Side-chain replacements in a nanobody against a HicB-like antitoxin domain

The target was a HicB-like antitoxin domain-containing protein from Coccomyxa.

Target sequence: MVAYTYQVAVTQDDDSEMTGFCPEAKVTCKAGKQDELKVKMAQEIAKSWEEHRTNGWPEPKPATKRSEADIESDYDNNFFLCVMNVPVDV

Starting nanobody, numbered sequentially along the chain: QVQLVESGGGLVQAGGSLRLSCAASRSLSNYLIVGWYRQAPGKQRELVADIIGNSRTDYADSVKGRFTIARDNAKNTAYLQMNSLKPEDTAVYYCNARDRFDLKISLWGQGTQVTVSS

A model of the two together, with the target as the first chain:
Amino acid sequence: MVAYTYQVAVTQDDDSEMTGFCPEAKVTCKAGKQDELKVKMAQEIAKSWEEHRTNGWPEPKPATKRSEADIESDYDNNFFLCVMNVPVDV
Amino acid sequence: QVQLVESGGGLVQAGGSLRLSCAASRSLSNYLIVGWYRQAPGKQRELVADIIGNSRTDYADSVKGRFTIARDNAKNTAYLQMNSLKPEDTAVYYCNARDRFDLKISLWGQGTQVTVSS
Repeated sequence: MVAYTYQVAVTQDDDSEMTGFCPEAKVTCKAGKQDELKVKMAQEIAKSWEEHRTNGWPEPKPATKRSEADIESDYDNNFFLCVMNVPVDV
Repeated sequence: QVQLVESGGGLVQAGGSLRLSCAASRSLSNYLIVGWYRQAPGKQRELVADIIGNSRTDYADSVKGRFTIARDNAKNTAYLQMNSLKPEDTAVYYCNARDRFDLKISLWGQGTQVTVSS
């Protein structure tokens, strides 16, 4: 079992739920609280690893660490809020 | 309904270059990730390159340093510049775009054939 940490971009449009994005794993989750979002993101990233292993696809390892400002620049028009570090055991 | 149309494929000699285009029928800015995939006969479709947002790029190891992905949201078009082509690059190349709000929602083009002769 190997632990990875993903930089998950979090967006929130006014009164909506928060949305987390993990492009490496092609995963998006929604939650009303950041702690809940973190748990959901970890679960879905782990499911993506299982899907990739089952299909023989390259493992969705986290991208090279980037600054929050660099990450924010990818989410123009998405109401960027913050970056959340999500540890995932795979 | 949104469509992606690939173009620019064809037959080229090894060592040559091709530039693929992926034209979107609506605003490409609605998609967070635009990617190029390829599928050779008898193989699974594999990721070649992604562009996330406007500038972050990821490449398969097999094409790193030879291929470059770009997107031009003003023209609703993504590009894959393929240099130093090898016979192993022969495949149908597909454009894929993933929704800005849900990365599991995606759109595929019909593909363009690339054939690299030795």

All structures and outcomes described here came from computation, and none from binding measurements.

The starting nanobody was the first template, the running best against which a variant was compared. Round 1 tested R56L in its CDR2, where arginine formed a salt bridge with target E24 and lay against the like-charged R66. The replacement was predicted to impair binding severely. No reliable pose emerged, perhaps because leucine offered nothing polar to these charged neighbors.

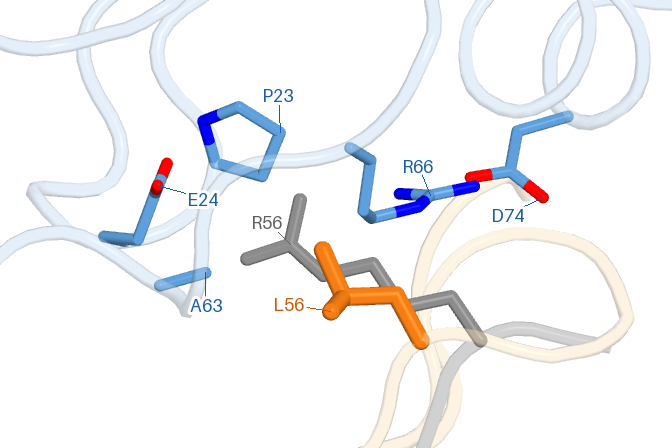
R56L near target E24, R66 and D74, with the old side chain gray, the new one orange and target residues blue. The close-ups each come from a single predicted structure, whose polar contacts are dashed; the description keeps to bonds found in a majority of the models.

Round 2 made the replacement L32I in CDR1, where leucine rested on the target's aromatic F21 and Y75. The variant was inferior by the score. Isoleucine reached both rings, but the pose shifted and framework Q44 lost its hydrogen bond to the target's N55 backbone. Branching closer to the main chain may have altered the fit.

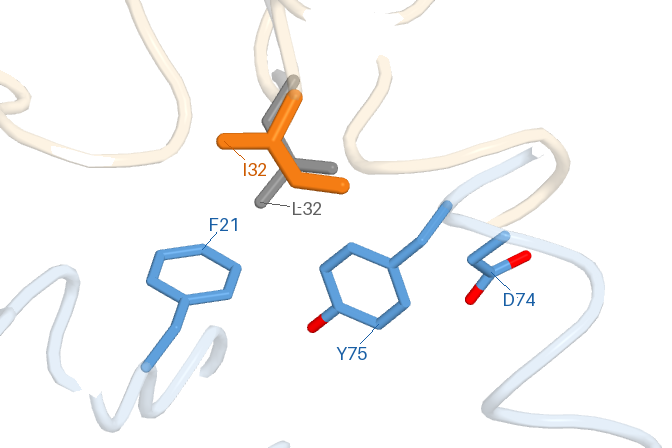
L32I with target F21, D74 and Y75.

In CDR3, L103 packed against the target's strand residues F21, K26 and V27 and made a backbone hydrogen bond to T28. Round 3 introduced L103S, which was predicted to destabilize the complex greatly. The model found no convincing arrangement; small, polar serine probably left this greasy surface uncovered.

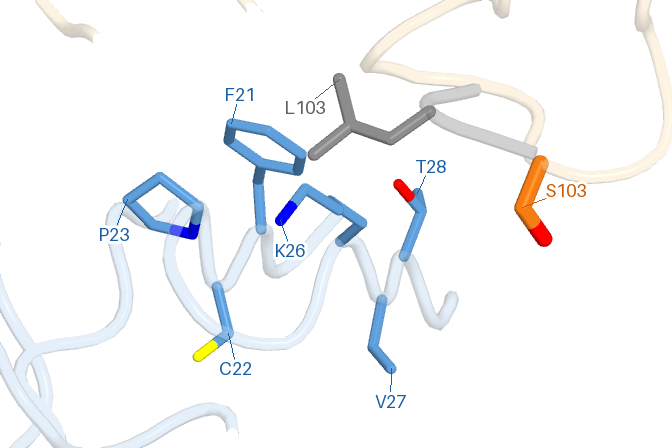
L103S with target F21, K26, V27 and T28.

Round 4 exchanged the same leucine for tryptophan, L103W. This variant was predicted to bind far more weakly and also lacked a dependable pose. Hydrophobicity alone seemed insufficient, and the indole was probably too bulky for the space.

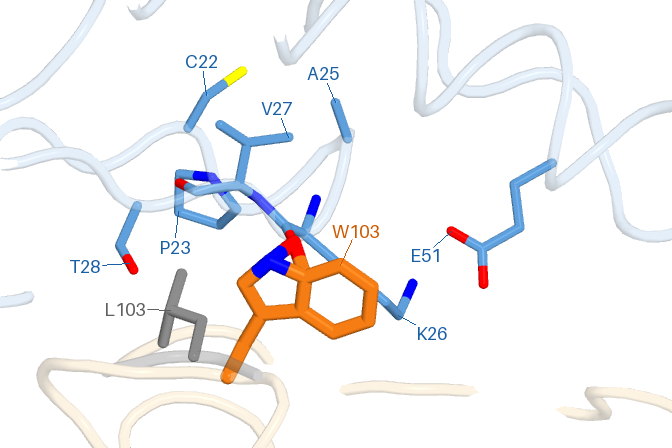
L103W with target K26, V27 and T28.

In round 5, L32R placed arginine at the CDR1 position that touched target F21 and Y75. The result was far inferior by the score. No pose could be trusted, plausibly because a long, charged side chain substituted poorly for compact nonpolar packing.

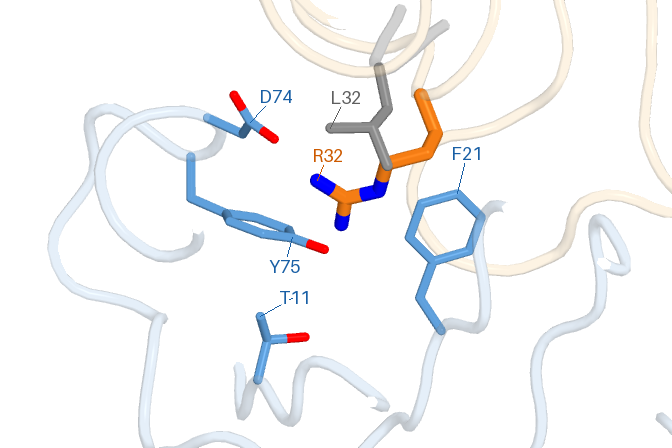
L32R with target F21, D74 and Y75.

Round 6 combined D58E in CDR2 with R100Q in CDR3. D58 had no consistent target contact, whereas R100 packed against and hydrogen-bonded to N78 in a target loop. The pair was predicted to improve binding and entered the template. E58 grazed target A63, and Q100 made a backbone hydrogen bond to N78. Arginine was evidently dispensable here, but neither replacement could be credited alone.

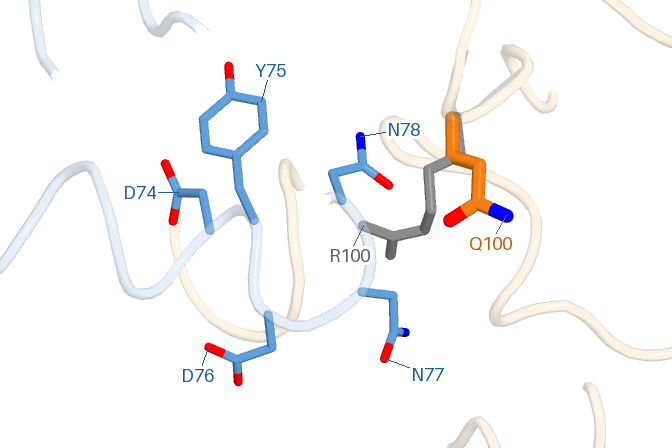
R100Q beside the target segment from D74 to N78.

The CDR2 residue I52 lay against target P23 and D74, and round 7 shortened it with I52A. The complex was predicted to be strongly destabilized. Alanine retained only P23, while binder L32 lost target F21 and binder Q44 lost N55. A methyl group was probably too small to span the site.

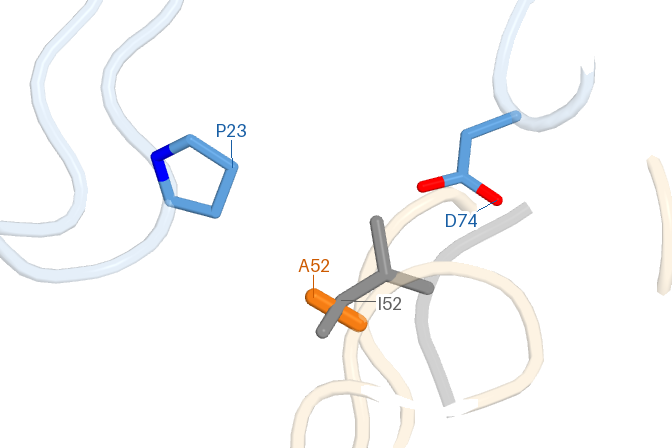
I52A with target P23 and D74.

Round 8 paired S29E in CDR1 with L103I in CDR3. The serine only brushed target N77, while the leucine covered F21, K26 and V27. Together the replacements were predicted to impair binding greatly, leaving no credible pose. Either the new charge or the altered branching could have been responsible.

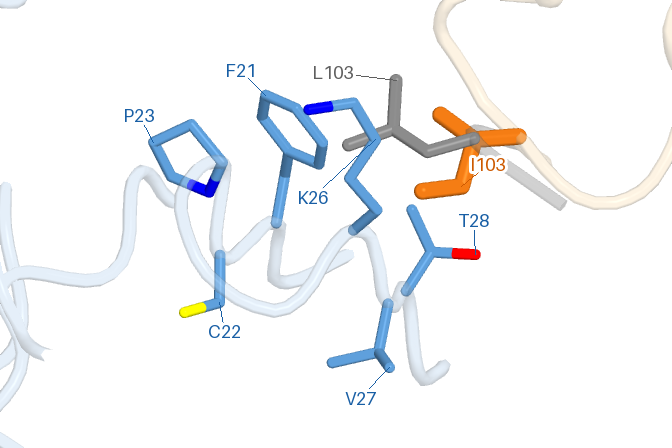
L103I with target F21, K26, V27 and T28.

Round 9 applied R56L to the updated template, in which the arginine packed against target R66 and D74 without the earlier E24 salt bridge. The variant was predicted to bind much more weakly, again with no reliable pose. This suggested a need for polarity at position 56 beyond that one ion pair.

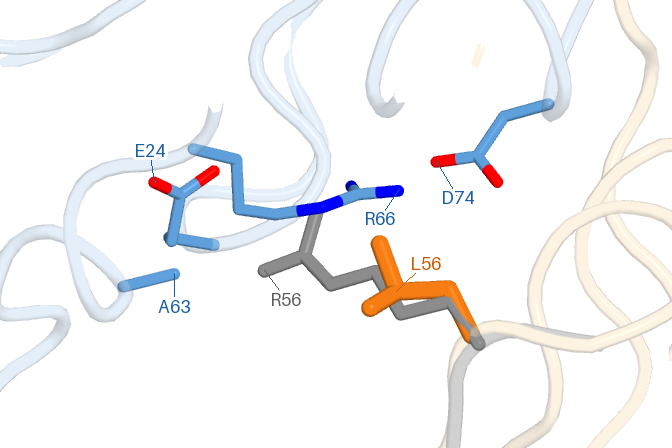
R56L laid onto the template's pose, with target E24, R66 and D74.

E58M, in round 10, changed a CDR2 glutamate that scarcely reached target A63. Predicted binding was essentially unchanged, and the template kept E58. Methionine settled against target E24 with no net benefit, as might be expected at a tolerant, peripheral position.

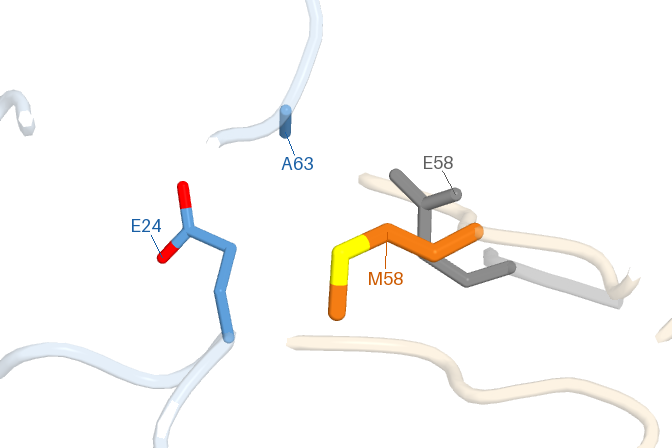
E58M with target E24 and A63.

In round 11, I52F enlarged the CDR2 side chain that bridged target P23 and D74. By the score it was markedly inferior. Phenylalanine kept P23 but lost D74, and a new hydrogen bond from binder N54 to target D76 did not compensate. With both alanine and phenylalanine disfavored, the site appeared to suit a medium-sized aliphatic group.

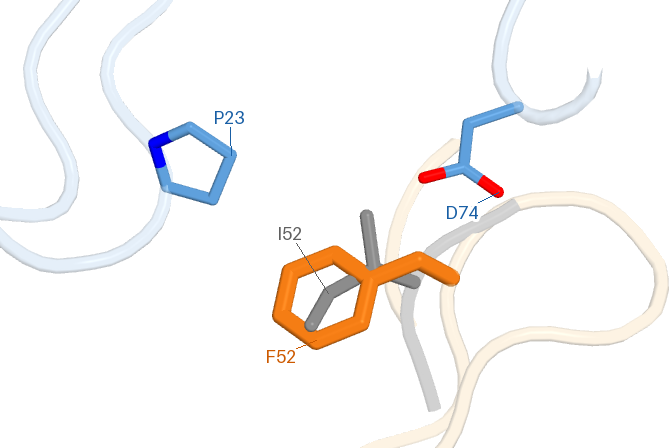
I52F with target P23 and D74.

Round 12 lengthened a CDR3 aspartate that lightly touched target T28, giving D102E. A large destabilization of the complex was predicted, and no dependable pose remained. The sparse original contact did not explain this sensitivity.

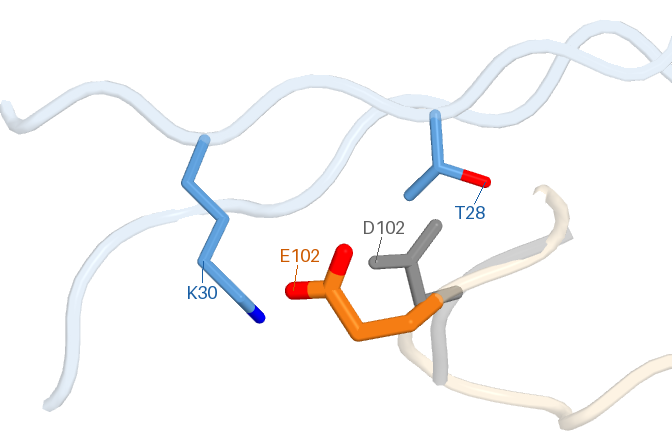
D102E laid onto the template's pose, with target T28 and K30.

Round 13 tested L103V at the CDR3 leucine seated on target F21, K26 and V27. The variant was predicted to bind far more weakly. Valine packed against F21, V27 and T28, but lost K26 and the backbone hydrogen bond. The pose shifted, and binder I33 left target P23 and K26. Taken with the other variants, this suggested that leucine's length and shape both mattered.

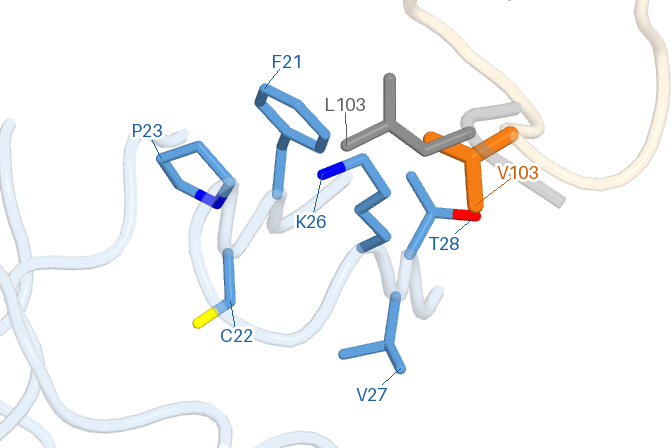
L103V with target F21, K26, V27 and T28.

The neighboring K104 had formed a salt bridge with target E44 in the starting design, but now only skimmed K26, V27 and E44. Round 14 introduced K104M, which was predicted to stabilize the complex and was carried forward. Methionine packed against target V27. Exchanging a poorly paired charge near target K26 for a flexible nonpolar chain probably suited this surface.

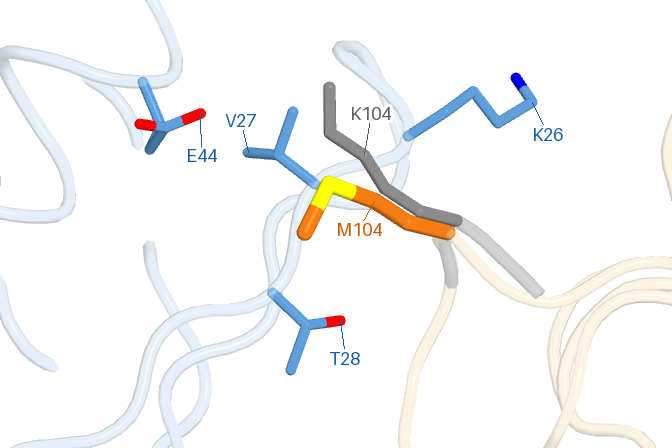
K104M with target K26, V27, T28 and E44.

Round 15 made the replacement R56H, at the CDR2 arginine lying against target D74 and the like-charged R66. The variant was predicted to bind more tightly and became the template. Histidine hydrogen-bonded to both residues and still packed against R66. Its largely neutral ring likely eased the repulsion while supplying polar groups that leucine had lacked.

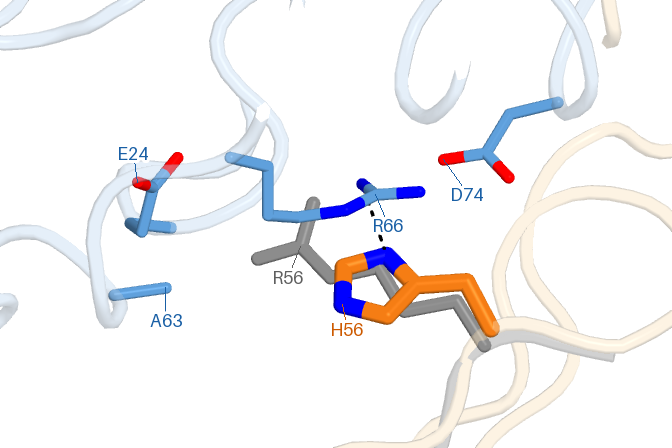
R56H with target E24, R66 and D74.

In CDR3, F101 made glancing contacts with target T19, F21, T28 and N78. Round 16 tested F101S, which proved far inferior by the score. No convincing pose was found. The ring's light contacts may have added up, or it may have supported the loop's shape.

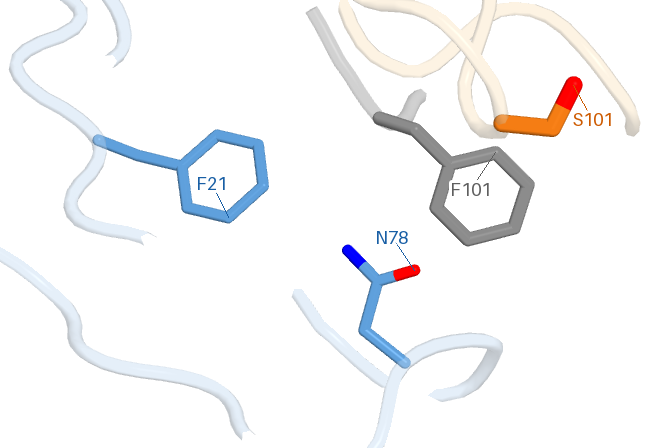
F101S laid onto the template's pose, with target F21 and N78.

Round 17 joined G53D in CDR2 to D102G in CDR3. The glycine lay just within reach of target D74, and the aspartate of F21 and T28. The combination was predicted to impair binding severely. The nanobody adopted a different pose in which neither new residue held a steady contact. Repulsion from D74 or altered loop flexibility could have contributed, but the two replacements were not separated.

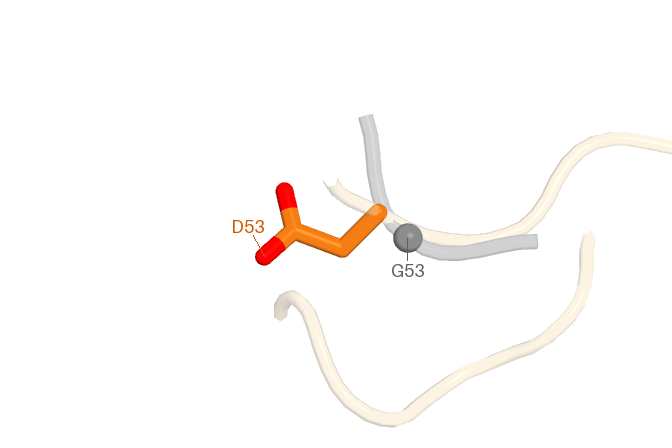
G53D with the old binder laid onto the new pose and no target residue near enough to draw.

D50N, in round 18, neutralized the CDR2 aspartate that formed a salt bridge with target K26. The complex was predicted to be much less stable. Asparagine made only marginal contact with the lysine. Since the two side chains were similar in size, the lost charge was the likely cause.

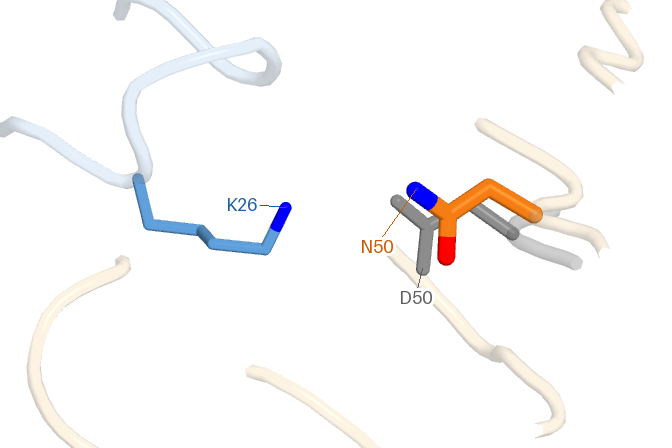
D50N with target K26.

Round 19 combined G53P in CDR2 with R98Y in CDR3, changing the glycine that grazed target D74 and an arginine that packed against K26. This variant was predicted to bind much more weakly. It had no trustworthy pose, and the effect could not be divided between proline's backbone constraint and tyrosine's bulky ring.

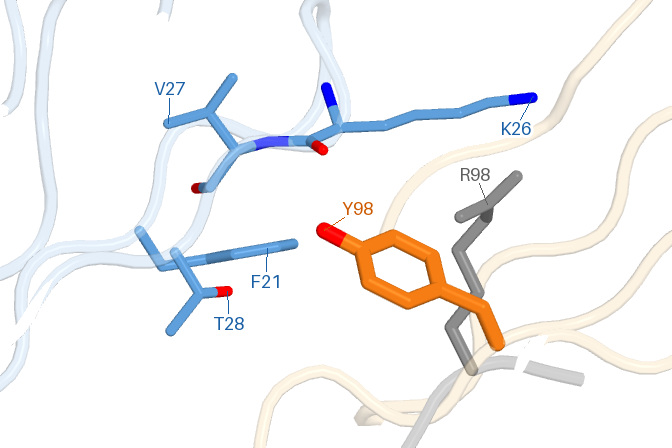
R98Y with target F21, K26, V27 and T28.

The best design overall was the template from round 15, carrying R56H, D58E, R100Q and K104M. It was far superior to the starting nanobody by the score, and its interface was predicted with confidence.

Final sequence: QVQLVESGGGLVQAGGSLRLSCAASRSLSNYLIVGWYRQAPGKQRELVADIIGNSHTEYADSVKGRFTIARDNAKNTAYLQMNSLKPEDTAVYYCNARDQFDLMISLWGQGTQVTVSS

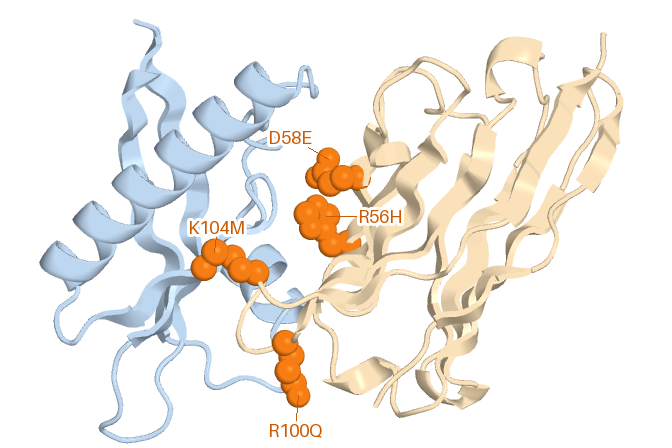
The final complex, with the target pale blue, the binder pale orange and side chains that differ from the start as orange spheres.

The predictions favored a binder that fitted closely around target K26, with a negative charge at position 50 to pair with it and I33, R98 and L103 packed against it. Leucine was preferred at 103, where it also covered target F21 and V27 and made a backbone hydrogen bond to T28. Leucine at 32 against target Y75 and isoleucine at 52 across P23 and D74 supplied further aliphatic packing. At all three positions, every change of size or branching tested was disfavored.

Near target R66 and D74, the predictions favored a polar ring at position 56 over arginine or leucine. Methionine was preferred to lysine at 104, while position 58 accepted glutamate or methionine. Binder Q44 and Q100 provided hydrogen bonds to target N55 and N78. The changes to avoid included neutralizing D50, shrinking F101 to serine and lengthening D102, although the last two residues touched the target only lightly. Replacing G53 was also disfavored, but was tested only alongside other changes.